# A minibinder against a bacterial DUF2835 family protein

## The starting design and how it sits

The starting design is a 69-residue minibinder that lays its fourth strand alongside a strand of the target, a bacterial DUF2835 family protein. All structures and outcomes here come from computer modelling and are untested in the laboratory.

Target sequence: MYQRLHVVLNIPSHQLLYYYEGAVDVVVAKTTDGRILRFPANILRSVVQSHGVYGKFELVFDENHKFVSITRIGDKS

Starting binder sequence: DPRRERFTYEGEGGSVVEAEYDRETRLLRLRTEDGTVEEVMILIEDEEELLEEIREVALDFLEWYEENR

A model of the two together, with the target as the first chain:
């Protein structure tokens, strides 16, 4: 059974520079239902906006906890 | 200092990591005495949850480090 987790992100573009200029491999965030989620930083590349990464996102992981997809599902929440 | 905070953790094998968290960049930097560095972005805003997660990340890193030394 795949896991679908929702996170709200508010990462300004200047913070993203630290992620990509450095060796940041992992991002830790809290899901909307209160769980702590660790995910690869590189998945954020597909959802970068001009001002950074903002909005509500759905992350999907398979039964082995491997990343499947990230989808923007809202502006904020 | 509210912006940057340092912690020191010791693993069960006796290895030590220094952790520094910068609240402005939200970047956690872990450094061992042999110069190994790991960087993690932690976007948790609640102070108690943040400090707990910093500790958990540092201890997980030490476990990996001691298994690979």
């Amino acid at each position: 059974m795949y896991q679908r987790l929702h996170v709200v992100l508010n990462i300004p573009s200047h913070q993203l520079l630290y992620y990509y200029e450095g060796a940041v491999d992992v991002v830790v965030a809290k899901t909307t239902d209160g769980r702590i989620l660790r995910f690869p930083a590189n998945i954020l590349r597909s959802v970068v906006q001009s001002h950074g990464v903002y909005g509500k996102f759905e992350l999907v992981f398979d039964e082995n906890h491997k990343f499947v997809s990230i989808t923007r599902i809202g502006d904020k929440s | 200092d509210p912006r940057r905070e340092r912690f020191t953790y010791e693993g069960e094998g006796g290895s030590v990591v220094e952790a520094e968290y910068d609240r402005e960049t939200r970047l956690l930097r872990l450094r061992t005495e042999d110069g190994t560095v790991e960087e993690v972005m932690i976007l948790i805003e609640d102070e108690e949850e943040l400090l707990e997660e910093i500790r958990e990340v540092a201890l997980d890193f030490l476990e990996w480090y001691e298994e690979n030394r």

Binder Met41 and Leu43 form backbone hydrogen bonds with target Val26 and Val28. On one side, binder residues 24 to 26 meet the target helix carrying Gln15 and Tyr18. On the other, the binder's helix faces target Lys30, Ile36 and Arg38.

Each design adds mutations to the running best, initially the starting design, and is compared with it. Mutated residues are always the binder's, and their contact partners are the target's. Because mutations come in threes, explanations are inferences.

## The paired strand and its flanks

Design 1 combines E24R, I44A and E53I. Glu24 hydrogen-bonds through its backbone to target Gln15, Ile44 rests on Ile36, and Glu53 lies against Val28 and Ile36 while pairing with Arg38. Per the model, binding moves downward. Arg24 keeps the backbone bond, but Ala44 loses contact, and Ile53 adds packing on Ala29 while giving up the salt bridge. Either loss could be responsible.

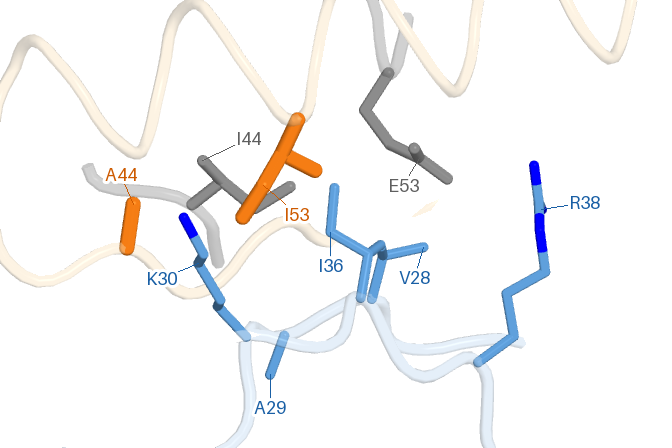
E53I and I44A near target Val28, Ile36 and Arg38, with old side chains in gray, new ones in orange and target residues in blue. Dashes in these pictures mark polar contacts in a single prediction; the discussion ignores those that don't recur across predictions.

Design 2 carries R26E, I42A and E53D. Arg26 hydrogen-bonds to target Gln15 and the Asn10 backbone, Ile42 covers Val28, and Glu53 pairs with Arg38. The predicted outcome is a large loss of binding. The model cannot place this binder reliably, so its contacts are unknown. Glutamate lacks arginine's hydrogen-bond donors, and the other two side chains are shortened.

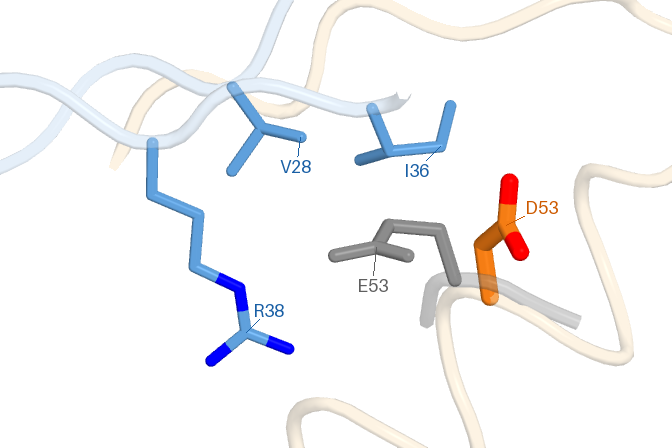
E53D, overlaid on the earlier design's pose, with target Val28, Ile36 and Arg38.

Design 3 introduces E38I, E39R and L43F. Glu38 sits near the like-charged target Asp25, Glu39 touches Val24 and bonds to the Ala23 backbone, and Leu43 contacts Ile11 and Val27. Binding is expected to weaken. Ile38 removes the repulsion, Arg39 gains backbone pairing and Phe43 also reaches Ala29. However, binder Arg26 loses its hydrogen bonds, which may outweigh those gains.

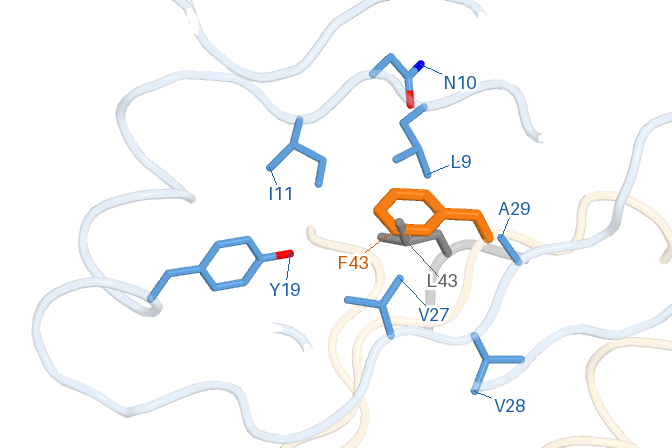
L43F among target Ile11, Val27, Val28 and Ala29.

Design 4 makes R29H, E39V and E53Q. Arg29 has no lasting target contact, Glu39 lies by target Ala23 and Val24, and Glu53 spans Val28, Ile36 and Arg38. According to the structural model, binding increases, and this becomes the running best. His29 stays off the target, and Gln53 retains only Ile36. Val39 sits against Val24 and pairs its backbone with Asp25 and Val26. Valine suits strands and may steady this pairing, though its effect is not isolated.

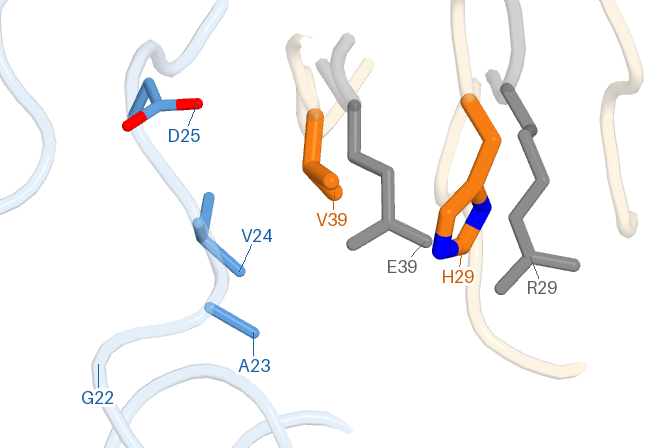
E39V and R29H, shown with target Ala23, Val24 and Asp25.

Design 5 adds E38K, M41L and V57S. Glu38 now rests against target Asp25, Met41 touches Ile11, and Val57 only grazes Val28 and Arg38. Bearing these mutations, the binder is predicted to bind more strongly, so all three carry forward into the running best. Lys38 forms a salt bridge with Asp25, Leu41 nestles against Tyr19 and Val27, and Ser57 hydrogen-bonds to Arg38. Each plausibly matches its surroundings better: opposite charge, compact hydrophobic packing and a polar partner for arginine.

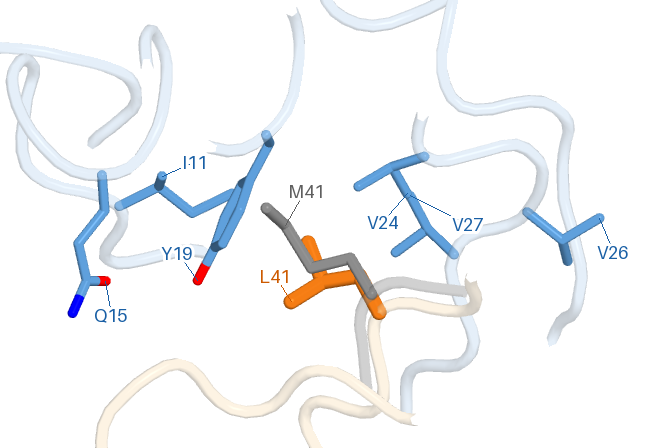
M41L among target Ile11, Tyr19, Val24 and Val27.

Design 6 tries E24N, L43I and Q53N. Glu24 brushes target Gln15, Leu43 contacts Val27, and Gln53 now touches Val28 and Ile36 and hydrogen-bonds to Arg38. With these applied, computed binding stays about flat, and design 5 remains the running best. Asn24 is still peripheral, Asn53 reproduces glutamine's contacts, and Ile43 loses Val27 but keeps its backbone bond to Val28. These conservative changes appear tolerable together.

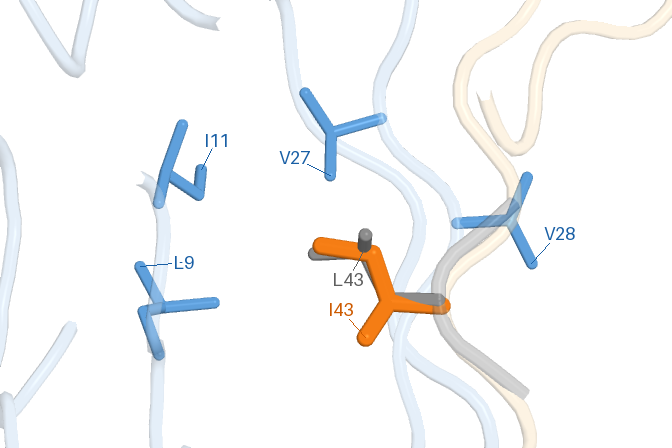
L43I beside target Ile11, Val27 and Val28.

## Strand 3 and the target helix

Design 7 combines R26T, L41M and S57A. Arg26 bonds to target Asn10 and Gln15, Leu41 lies against Tyr19 and Val27, and Ser57 bonds to Arg38. In the model, binding moves downward. Thr26 keeps only the Gln15 bond, Met41 exchanges Tyr19 for Ile11, and Ala57 has no hydroxyl to offer Arg38. The missing hydrogen bonds are a likely cost.

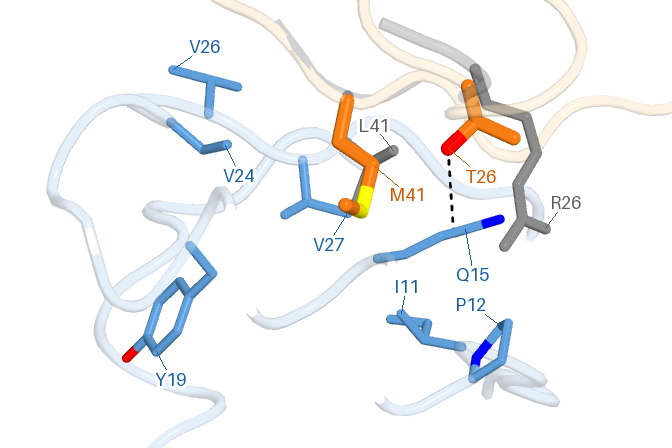
L41M and R26T with target Ile11, Gln15, Tyr19 and Val27.

Design 8 carries R26W, I44D and S57D. Arg26 links target Asn10 and Gln15, Ile44 now leans on Ala29 and Lys30, and Ser57 meets Arg38. The computed outcome is a large loss of binding. Trp26 and Asp44 make only glancing contact, and binder Lys38 loses its salt bridge. Asp57 and binder Glu56 both pair with target Arg38, but apparently cannot compensate.

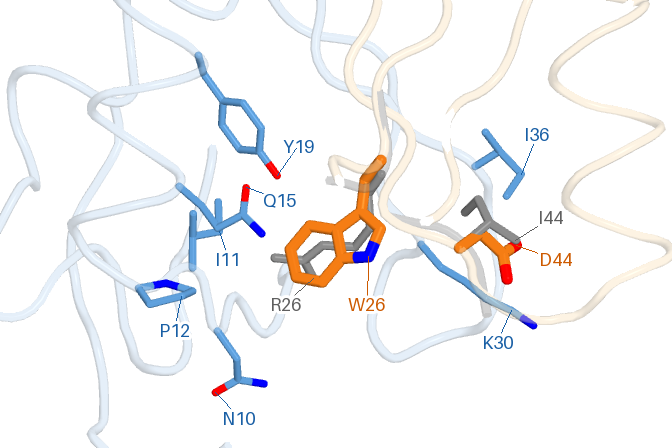
R26W and I44D near target Asn10, Gln15, Tyr19, Lys30 and Ile36.

Design 9 introduces L27Q, I42W and L43F. Leu27 lies against target Tyr18 and Tyr19, Ile42 against Val28, and Leu43 against Val27. Binding is expected to weaken sharply. No dependable bound arrangement emerges. A polar group facing the tyrosines, or two bulky rings along the paired strand, could be the cause.

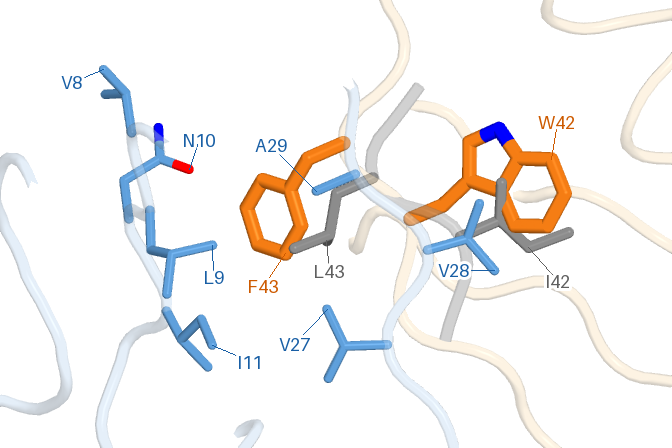
L43F and I42W with target Ile11, Val27, Val28 and Ala29.

Design 10 makes T25I, L41F and Q53Y. Thr25 touches target Tyr18 and bonds through its backbone to Tyr19, Leu41 contacts Tyr19 and Val27, and Gln53 bonds to Arg38. According to the model, binding decreases greatly. Phe41 reaches Ile11, Gln15, Leu16 and Val24, yet positions 25, 27 and 41 all lose Tyr19, and Tyr53 keeps only Ile36. The added bulk may displace the binder from the target helix.

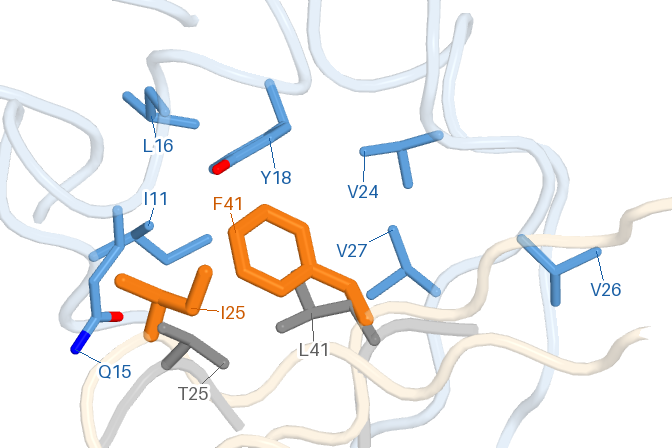
L41F and T25I among target Ile11, Gln15, Leu16, Tyr18 and Val27.

## Along the target strand from Asp25 to Lys30

Design 11 tries V39Y, I42W and E49Y. Val39 touches target Val24 and pairs with the Asp25 backbone, Ile42 covers Val28, and Glu49 forms a salt bridge with Lys30. This binder is predicted to bind much less strongly. Tyr39 shifts from Val24 to Asp25, while Trp42 and Tyr49 still touch the old partners. The salt bridges to Lys30 and Asp25 both disappear, suggesting that aromatic packing is a poor replacement for them.

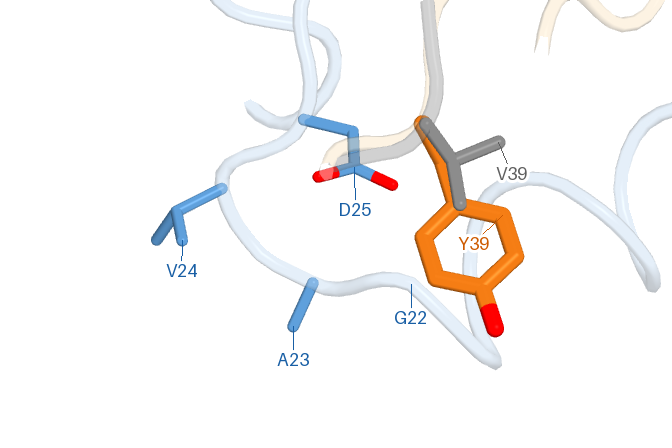
V39Y beside target Ala23, Val24 and Asp25.

Design 12 combines K38R, I42N and E56D. Lys38 pairs with target Asp25, Ile42 rests on Val28, and Glu56 skims Arg38. With these applied, modelled binding goes down. The new arginine touches Asp25 without forming a salt bridge, Asn42 largely lets go of Val28, and Asp56 remains marginal. Keeping the charge does not guarantee the pairing, and asparagine is probably a poor cover for valine.

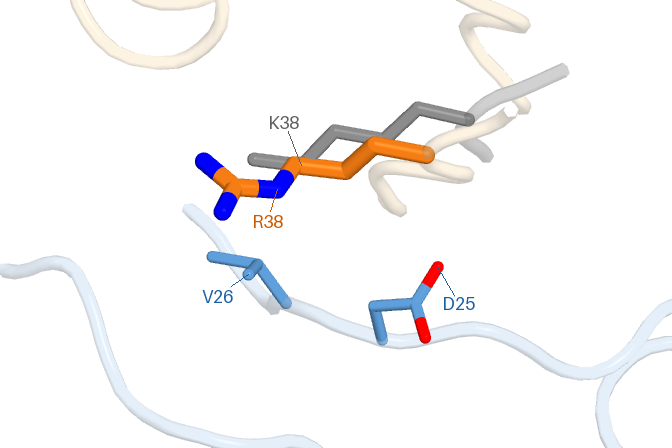
K38R beside target Asp25 and Val26.

Design 13 carries T25V, V40A and S57P. Thr25 meets target Tyr18 and Tyr19, Val40 sits on Val26, and Ser57 bonds to Arg38. Per the model, binding moves steeply downward. Val25 preserves threonine's contacts, but Ala40 hardly reaches Val26 and Pro57 loses Arg38. Proline may also distort the binder's helix.

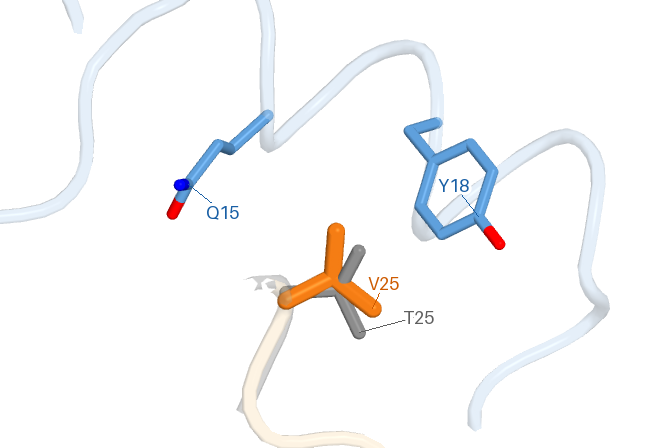
T25V next to target Gln15 and Tyr18.

Design 14 introduces L27D, L43R and E56D. Leu27 contacts target Tyr18 and Tyr19, Leu43 contacts Val27, and Glu56 lies just within reach of Arg38. The predicted outcome is a severe loss of binding. The binder's placement is too uncertain to read contacts, but putting charges on two hydrophobic patches is a likely reason.

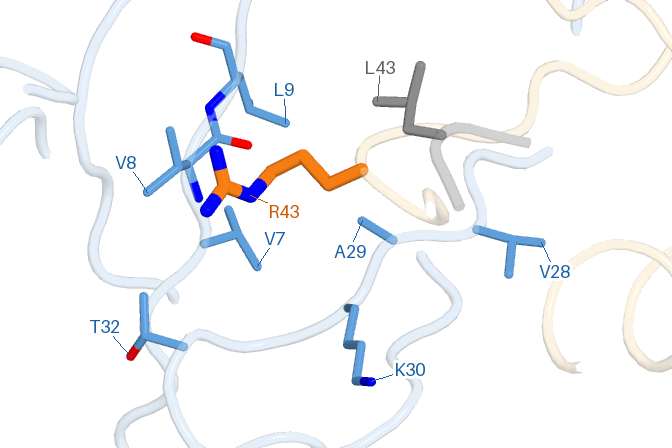
L43R, overlaid on the earlier design's pose, with target Leu9, Val28, Ala29 and Lys30.

## The pocket between Tyr19 and Val27

Design 15 makes K38Y, L41G and E49Y. Lys38 and Glu49 pair with target Asp25 and Lys30, and Leu41 sits between Tyr19 and Val27. Binding is expected to weaken greatly. The model settles on no trustworthy complex. Tyrosines cannot maintain the salt bridges, and glycine would empty the pocket and loosen the strand.

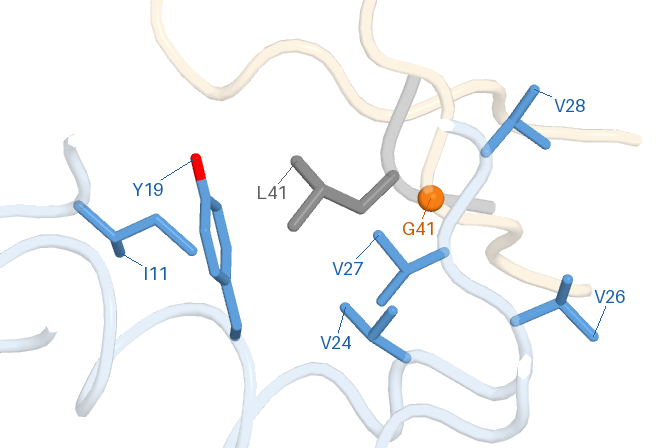
L41G, overlaid on the earlier design's pose, with target Ile11, Tyr19 and Val27.

Design 16 tries V39W, L41F and Q53E. Val39 touches target Val24, Leu41 touches Tyr19 and Val27, and Gln53 contacts Val28, Ile36 and Arg38. According to the model, binding decreases. Trp39 moves to Ala23, and Glu53 gains a salt bridge with Arg38 but loses Ile36. As in design 10, Phe41 reaches toward Leu16 while positions 25, 27 and 41 lose Tyr19, hinting that the ring is too large.

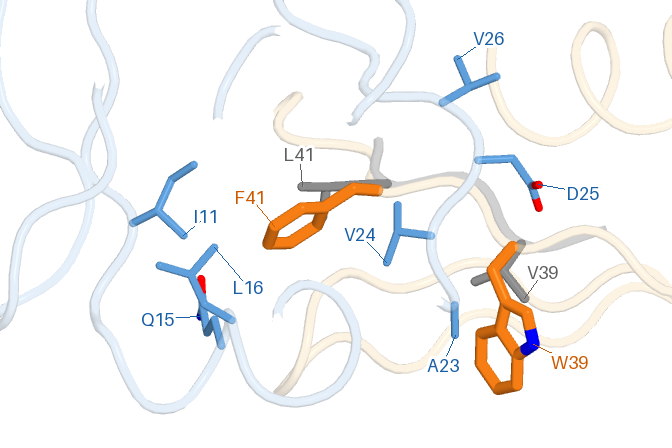
L41F and V39W with target Ile11, Gln15, Leu16, Ala23 and Val24.

Design 17 combines R26N, L41I and Q53L. Arg26 bonds to target Asn10 and Gln15, Leu41 occupies the pocket, and Gln53 bonds to Arg38. The binder is predicted to bind far less strongly. Ile41 keeps Tyr19 and Val27, and Leu53 keeps Val28 and Ile36. The likelier cost is polar, since the side-chain hydrogen bonds at positions 26 and 53 vanish along with binder Lys38's salt bridge.

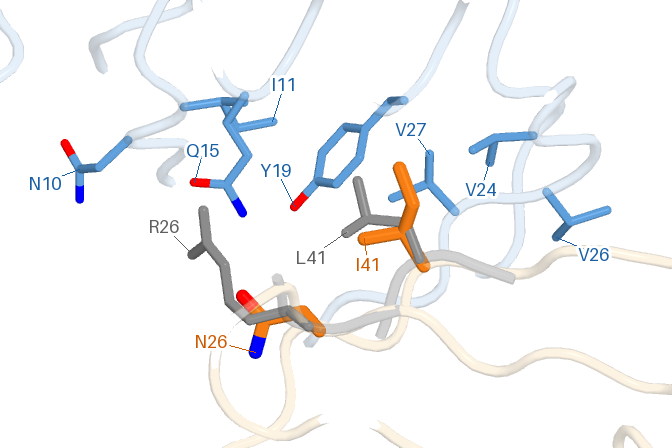
L41I and R26N with target Asn10, Gln15, Tyr19 and Val27.

Design 18 carries L27R, K38R and L41N. Leu27 rests on target Tyr18 and Tyr19, Lys38 pairs with Asp25, and Leu41 contacts Tyr19 and Val27. With these applied, computed binding goes far down. Arg27 bonds to the Gln15 backbone but leaves Tyr19, Asn41 bonds to Tyr19 but leaves Val27, and arginine at 38 again forms no salt bridge. The new hydrogen bonds seemingly do not repay the lost hydrophobic packing and charge pairing.

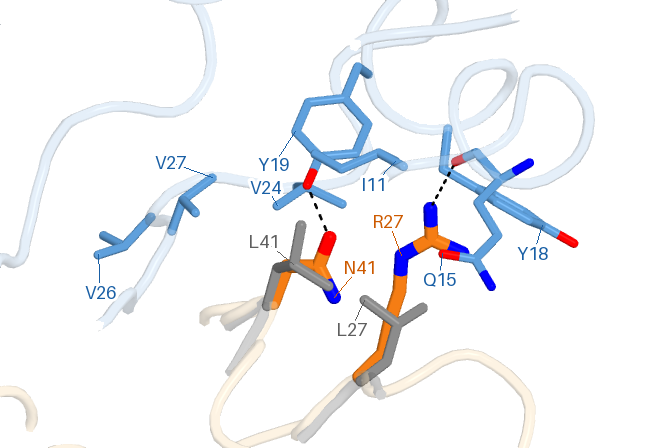
L41N and L27R among target Gln15, Tyr18, Tyr19 and Val27.

## The whole interface

Design 5 is the best overall, with a confidently modelled interface and stronger predicted binding than the start. It carries R29H, E38K, E39V, M41L, E53Q and V57S.

Final binder sequence: DPRRERFTYEGEGGSVVEAEYDRETRLLHLRTEDGTVKVVLILIEDEEELLEQIRESALDFLEWYEENR

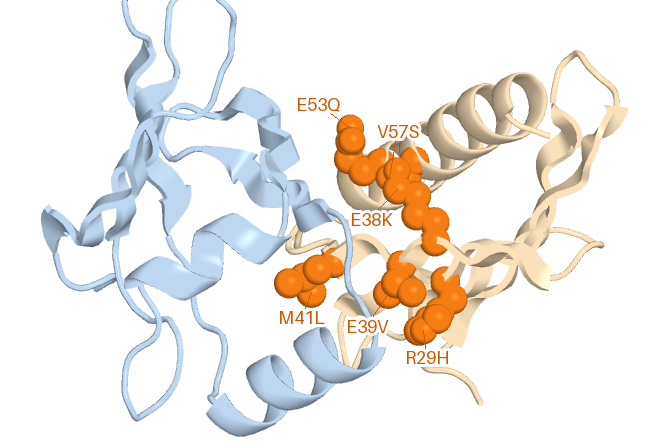
The final complex, with the target in pale blue, the binder in pale orange and side chains that differ from the start as orange spheres.

The predictions favor a binder strand whose positions 39, 41 and 43 pair with the target backbone from Asp25 to Val28. Its side chains are best kept aliphatic and moderate in size: valine at 39 and 40, leucine at 41, isoleucine at 42 and 44, and leucine or isoleucine at 43. Binder Thr25 and Leu27 complete the packing against target Tyr18 and Tyr19.

Around this core, they favor specific polar partners: binder Arg26 for target Asn10 and Gln15, Lys38 for target Asp25, Glu49 for target Lys30, and Ser57 with glutamine or asparagine at 53 for target Arg38. Although no single mutation is isolated, the pattern argues against aromatic bulk along the strand, polar or very small residues on the hydrophobic patches, replacing binder Arg26, and proline in the binder's helix.